Engineer: The target is an AcrR family transcriptional regulator: MDLLEESEPADGGPPRRRRGQELESALLDAAWEELQAHGYAGLTYDAVAARAGTSKPVLYRRWPAKADLVVAAMRHAGLFERRPLPDTGSLREDVVATLRNFNEVRGDFITAIGLYLANIASDTGLSPADLRERLLGGRAAGGTVLLERAVGRREIPDRVRPPGLVTLPFDLFRHDLVMTLARVPDRRILEIVDDLWLPLIRRED

The starting design is a 71-residue minibinder: SSEAVMIFFLLLDKILFVMDNGDDLDLLKSIKEVVKELKKEHPESKEIVELFLKIVESLIEEVEEEEEEDD

Here is the predicted structure of the unmutated complex.
Amino acid sequence: MDLLEESEPADGGPPRRRRGQELESALLDAAWEELQAHGYAGLTYDAVAARAGTSKPVLYRRWPAKADLVVAAMRHAGLFERRPLPDTGSLREDVVATLRNFNEVRGDFITAIGLYLANIASDTGLSPADLRERLLGGRAAGGTVLLERAVGRREIPDRVRPPGLVTLPFDLFRHDLVMTLARVPDRRILEIVDDLWLPLIRRED
Amino acid sequence: SSEAVMIFFLLLDKILFVMDNGDDLDLLKSIKEVVKELKKEHPESKEIVELFLKIVESLIEEVEEEEEEDD
């Protein structure tokens, strides 16, 4: 009998609240590992409990629905944390680094639920055009900041650019991520930035 | 249907877009309303719609917590 289990200490043990946080963290680590290995559809309370060395009722009591457990595991893994835009002094390096960061966070996200999405078949009553119209905000924010910095340091010409050019590398990245349900290969990130986007950004005309 | 898959992929793309450094709480709230509408109209997709709703709610909480900390 070796003590991978938490035991009740006699005295001087961690506070109950701190010990509860350590248990919860271990449960969510196990859930995250199962999610990465098997996706949303393949995740079960039994498998998570086995990995964490606990029982299914412990998990079910904390997260009564599978979606609750999965979202908690995603949050615990840092998928919802914002990351500062890179600011190295180079537009190329900053955009490449941003897309690489997207792979680390968003690649894990799409791996977790992408196959589940691919297996759903139903009519929604919304068209892609309706969705786009209802959700018009936010699309240029990150790309605008990086371009403004590059203009400010005179790396690229100061001119008005079509909004689609500002968002292009992020749009292409997201397209690839969604259509393949996998991380975007680094060679493709470099193709997007170096071969497709930067030549258009750097044009004087 | 393939159309339903496309709609959920477009929602996912928009959610991922907001997860970058944009502090666009209004956009997150708009996405939340779209997902609520899908929940009402598509009971056969209830589990995935609930997942998207919880993801968006978690993102809203994260942004609101960061705004409080910056004060």

Where does it sit?

Analyst: Its three helices cover a largely helical site, where the target's Phe80, Phe109, Leu117 and Leu135 offer hydrophobic surface alongside several arginines. All structures and effects here are model predictions, and real binding may differ. Each variant mutates the baseline, the best binder so far.

Engineer: Does Phe8 to Leu give better predicted affinity than the baseline has?

Analyst: No, about equal. Both side chains pack from helix 1 against the target's Leu117, although the pose shifts. That contact apparently needs no aromatic ring.

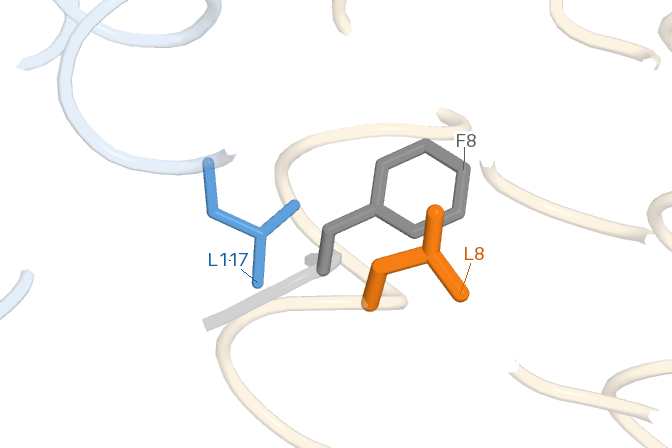
Phe8 to Leu beside the target's Leu117, with the old binder overlaid on the new pose, old side chain gray, new orange and target residues blue. Here and below, any dashes link polar atoms that lie close in one sampled model; the discussion ignores those that don't recur across predictions.

Engineer: If Phe8 to Glu and His42 to Asn were the only differences, would predicted binding remain the same?

Analyst: Yes, essentially. Glu8 leaves the target's Leu117 and hydrogen-bonds to its Ile120 backbone, while loop residue 42 loses its hydrogen bond to the target's Thr124. These may offset each other.

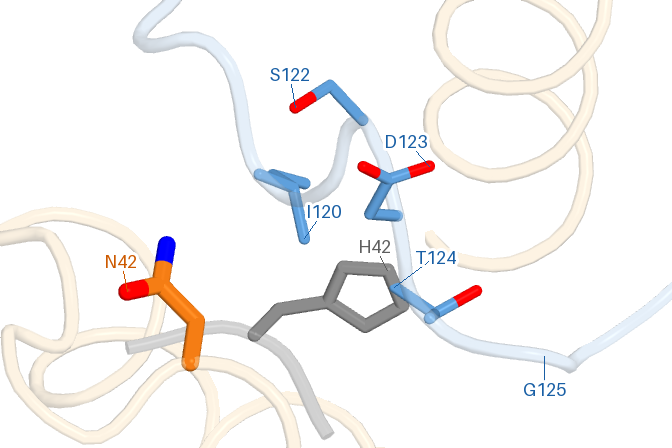
His42 to Asn, with target residues Ile120 and Thr124.

Engineer: How is modelled binding affected by Leu10 to Ser with Ser45 to Tyr?

Analyst: It isn't, really. Position 10 gives up a marginal contact. Loop residue Tyr45 reaches much further than serine, lying against the target's Ile120, Ala121 and Thr124 and adding backbone hydrogen bonds, without net benefit.

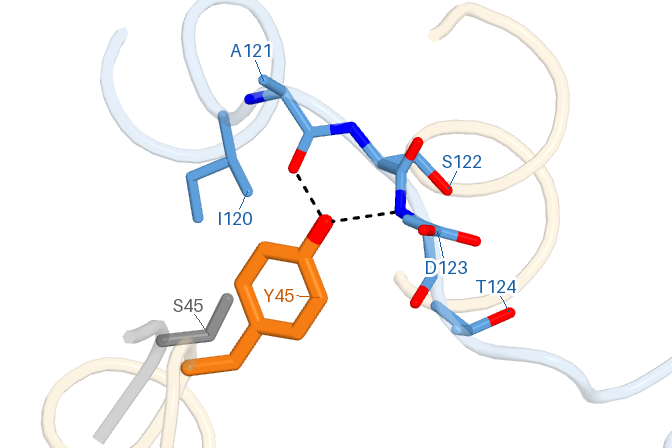
Ser45 to Tyr, with target residues Ile120 through Thr124.

Engineer: Which direction does predicted affinity move with Ser30 to Asp and Lys54 to Pro?

Analyst: Downward, with no reliable pose. Ser30 has no lasting target contact, but Lys54 forms a salt bridge with the target's Asp68. Proline may distort helix 3, though the pairing leaves the cause unsettled.

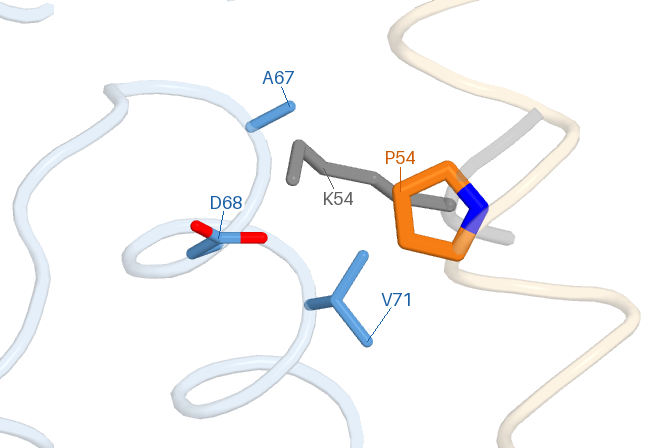
Lys54 to Pro, with target residues Ala67, Asp68 and Val71.

Engineer: Is Glu44 to Tyr with Glu47 to Arg expected to enhance or reduce affinity?

Analyst: To reduce it, and the binder's placement becomes uncertain. In the baseline, loop residue Glu44 only grazes the target, while Glu47 in helix 3 hydrogen-bonds to the target's Tyr116. Losing either acid could matter.

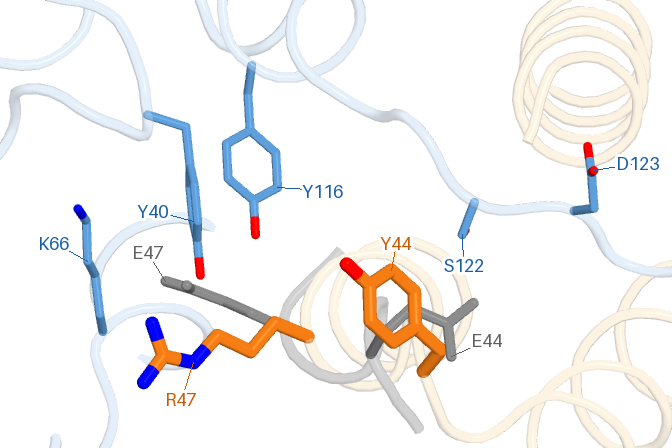
Glu44 to Tyr and Glu47 to Arg, with target residues Lys66, Tyr116 and Asp123.

Engineer: Is Leu51 to Tyr neutral for predicted binding?

Analyst: No, it's strongly detrimental, and no trustworthy pose emerges. Leu51 nestles from helix 3 against the target's Tyr40 and Ala67, where a larger ring with a polar tip probably cannot fit.

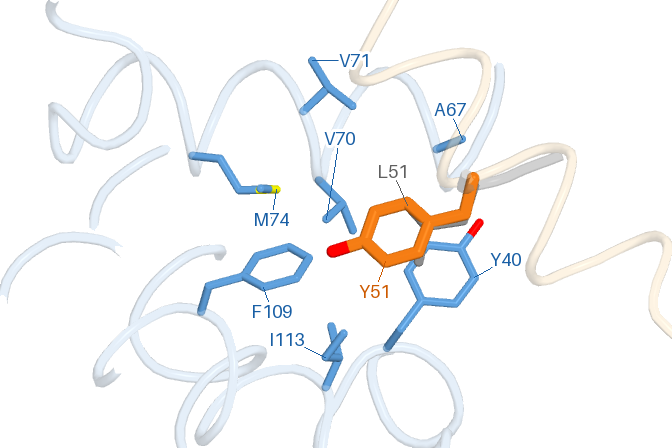
Leu51 to Tyr, with target residues Tyr40, Ala67 and Val70.

Engineer: Does Glu66 to Gln improve predicted affinity?

Analyst: No, it's about equal. Near the end of helix 3, a salt bridge to the target's Arg82 dwindles to a glancing contact, so that charge pair seems dispensable.

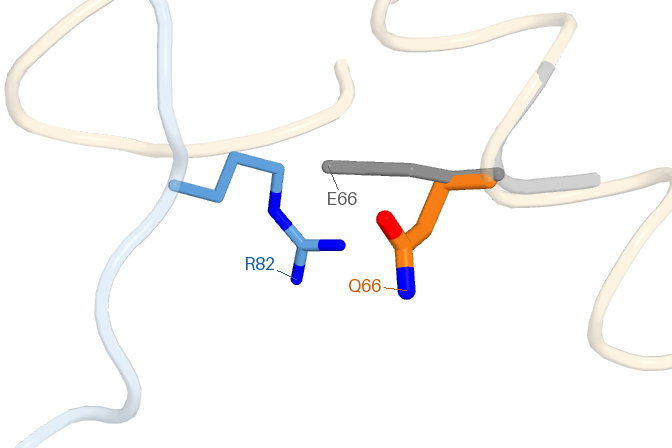
Glu66 to Gln, with the target's Arg82.

Engineer: With Lys54 to Glu and Ile55 to Met, would modelled binding remain the same?

Analyst: Yes, roughly. Glu54 replaces the salt bridge with a like charge near the target's Asp68, while Met55 keeps the target's Phe80 and also reaches Phe109. Extra packing may offset repulsion, but position 54 apparently need not be positive.

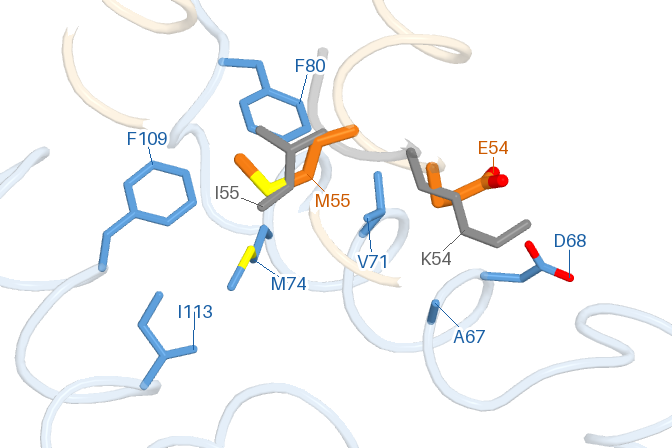
Lys54 to Glu and Ile55 to Met, with target residues Asp68, Phe80 and Phe109.

Engineer: How is predicted binding affected by Glu47 to Tyr?

Analyst: Negatively, and the pose is unreliable. Glutamate's hydrogen bond to the target's Tyr116 also disappears in some neutral variants, so that alone is a poor explanation. Both this and the arginine variant remove negative charge and add bulk, either of which might hurt.

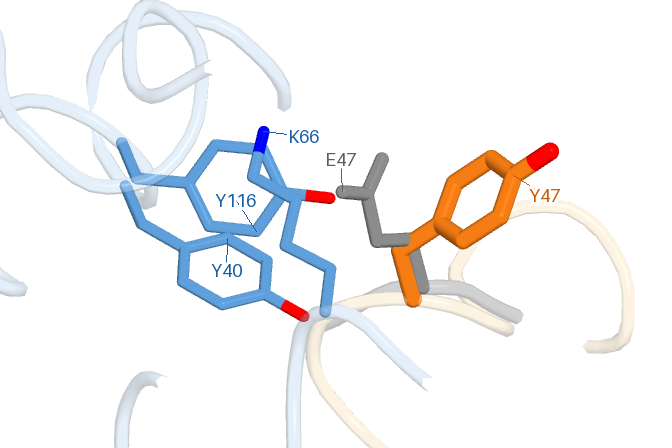
Glu47 to Tyr, with target residues Tyr40, Lys66 and Tyr116.

Engineer: Which way does computed affinity move with Glu44 to Ile?

Analyst: Downward, without a dependable pose. Glu44 merely brushes the target's Ser122 and Asp123, so contacts don't explain this. With the earlier tyrosine, it suggests this loop position may prefer a hydrophilic residue.

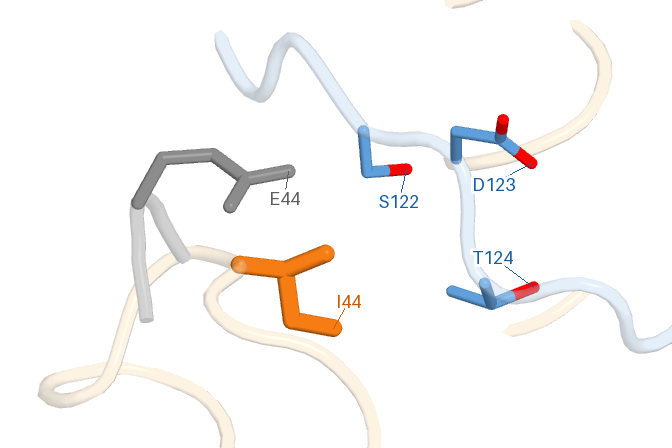
Glu44 to Ile, with target residues Ser122, Asp123 and Thr124.

Engineer: Is Phe17 to Gln with Glu37 to Tyr expected to be enhancing or reducing?

Analyst: Neither. In helix 1, Gln17 meets the target's Arg174, where phenylalanine only skims Ala140. In helix 2, Tyr37 gives up the salt bridge to the target's Arg134, at no evident net cost.

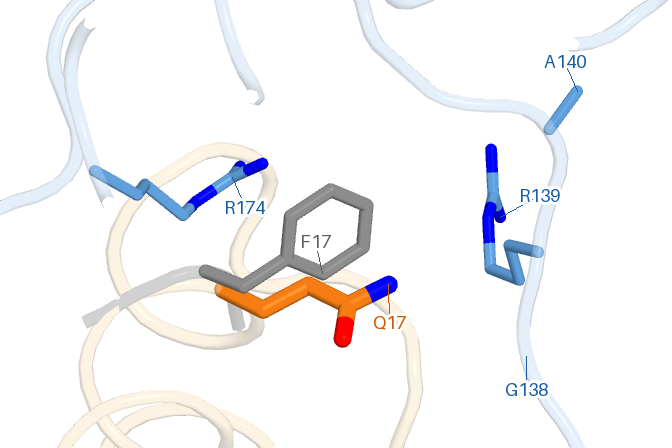
Phe17 to Gln, with target residues Ala140 and Arg174.

Engineer: Is Leu27 to Tyr a neutral change in the predictions?

Analyst: Yes, neutral. Leucine makes no sustained target contact from helix 2, whereas tyrosine hydrogen-bonds to the backbone of the target's Leu135 and Gly137. Helix 1 loses some packing, perhaps cancelling any gain.

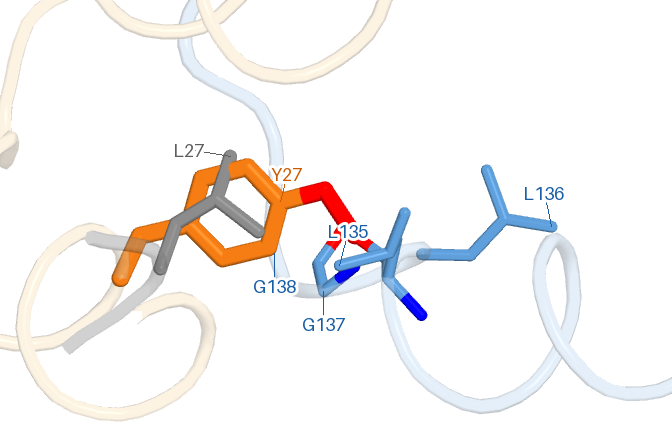
Leu27 to Tyr, with target residues Leu135 through Gly138.

Engineer: Does Glu41 to Ser give better modelled affinity?

Analyst: No, about equal. This helix 2 position goes from no regular contact to a hydrogen bond with the target's Thr124 backbone. An exposed bond may gain little, since water can supply one too.

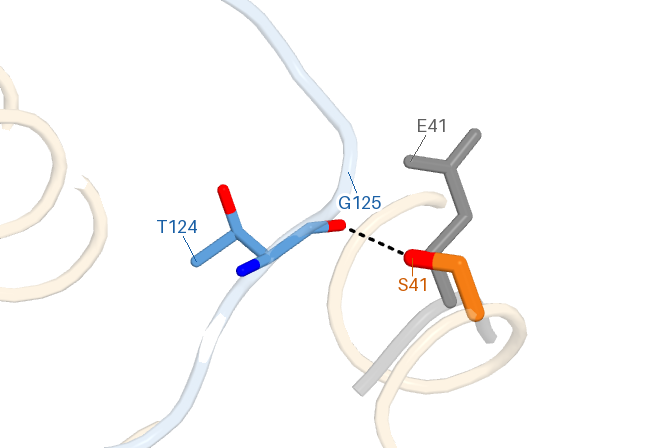
Glu41 to Ser, with target residues Thr124 and Gly125.

Engineer: If Ser58 to Tyr were the only difference, would predicted binding remain the same?

Analyst: No, it would increase greatly, and this becomes the baseline. Ser58 in helix 3 touches the target's Phe80 and makes a backbone hydrogen bond to its Arg75. Tyrosine packs against both, and its broad ring plausibly covers the aromatic and arginine surfaces that serine leaves open.

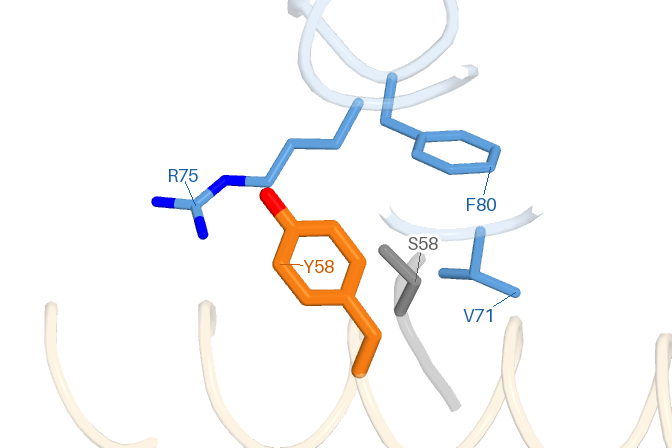
Ser58 to Tyr, with target residues Val71, Arg75 and Phe80.

Engineer: How is modelled binding affected by Phe9 to Met with Lys14 to Ile?

Analyst: Hardly at all, so neither is kept. In helix 1, position 9 trades the target's Arg106, Arg174, Leu177 and Val178 for Ile110. Ile14 loses lysine's hydrogen bond to the target's Leu135 backbone but rests against Leu135 and Leu136.

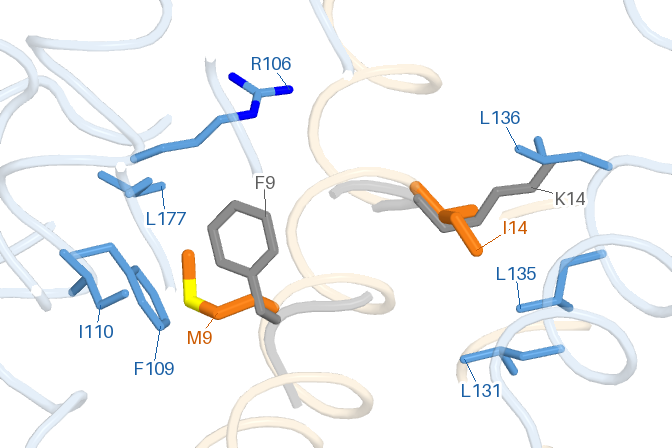
Phe9 to Met and Lys14 to Ile, with target residues Ile110, Leu135 and Leu136.

Engineer: Which direction does predicted affinity move with Phe9 to Met and Leu27 to Glu?

Analyst: Upward, and both enter the baseline. Met9 again settles against the target's Ile110, while position 27 has no stable target contact before or after. Glutamate may suit an exposed position near an arginine-rich site, but neither mutation appears alone, so neither can take the credit.

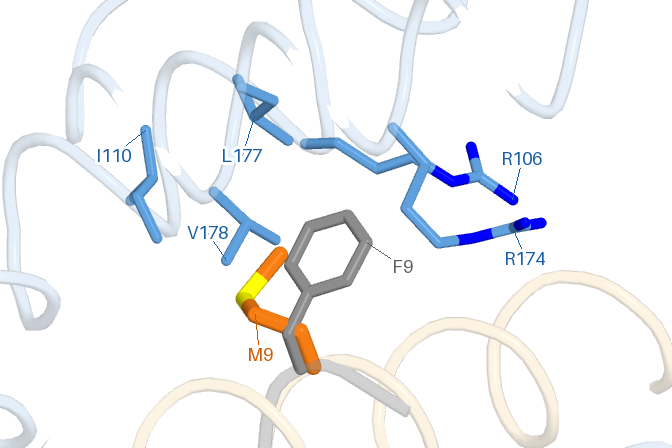
Phe9 to Met, with target residues Arg106, Ile110 and Val178.

Engineer: Is Lys14 to Ser expected to enhance or reduce affinity?

Analyst: Neither. Serine still touches the target's Leu135, as lysine does, so length and charge seem unimportant here.

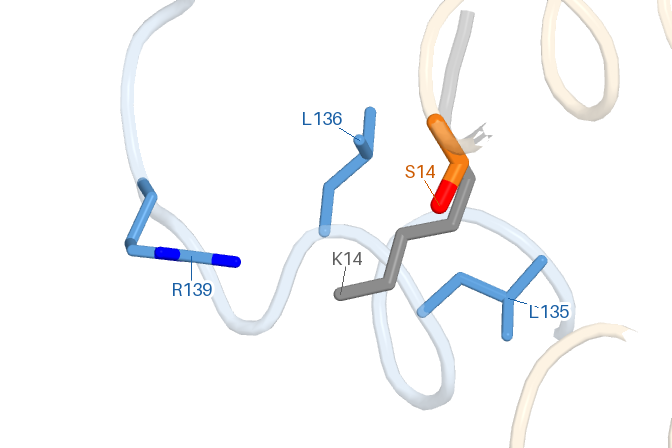
Lys14 to Ser, with target residues Leu135, Leu136 and Arg139.

Engineer: Is Ile48 to Thr neutral for computed binding?

Analyst: No, it's severely detrimental. From helix 3, Ile48 packs against the target's Ile113, Tyr116 and Leu117. Threonine contacts Ile120 instead, and the binder's Ser1 loses hydrogen bonds to the target's backbone. A smaller, polar side chain probably leaves this hydrophobic patch poorly filled.

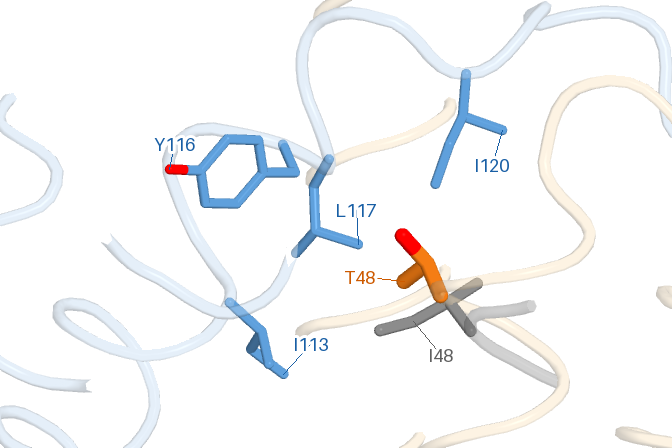
Ile48 to Thr, with target residues Ile113, Tyr116, Leu117 and Ile120.

Engineer: Which design is best overall?

Analyst: The one carrying Ser58 to Tyr, Phe9 to Met and Leu27 to Glu. It has a confidently modelled interface and is predicted to bind far better than the start.

Its sequence is: SSEAVMIFMLLLDKILFVMDNGDDLDELKSIKEVVKELKKEHPESKEIVELFLKIVEYLIEEVEEEEEEDD

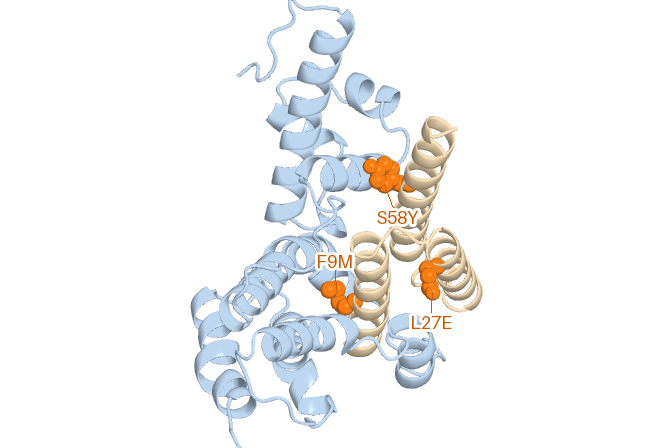
The final complex, with the target pale blue, the binder pale orange and side chains that differ from the start as orange spheres.

Engineer: What does this target want from a binder?

Analyst: The predictions favor well-fitted packing along helix 3: isoleucine at 48 against the target's Ile113, Tyr116 and Leu117, leucine at 51 against its Tyr40 and Ala67, and tyrosine at 58 across its Arg75 and Phe80. Helix 1 adds a broad, mostly hydrophobic face that tolerates more substitution. The binder's Met9 and Glu27 are favored as a pair, and its glutamates at 44 and 47 are worth keeping.

The predictions disfavor a small polar residue at 48, a bulky ring at 47 or 51, isoleucine at 44 and probably proline within helix 3. Extra hydrogen bonds at the edges bring little expected gain, and individual salt bridges appear to matter less than filling the hydrophobic patches with side chains of a suitable size.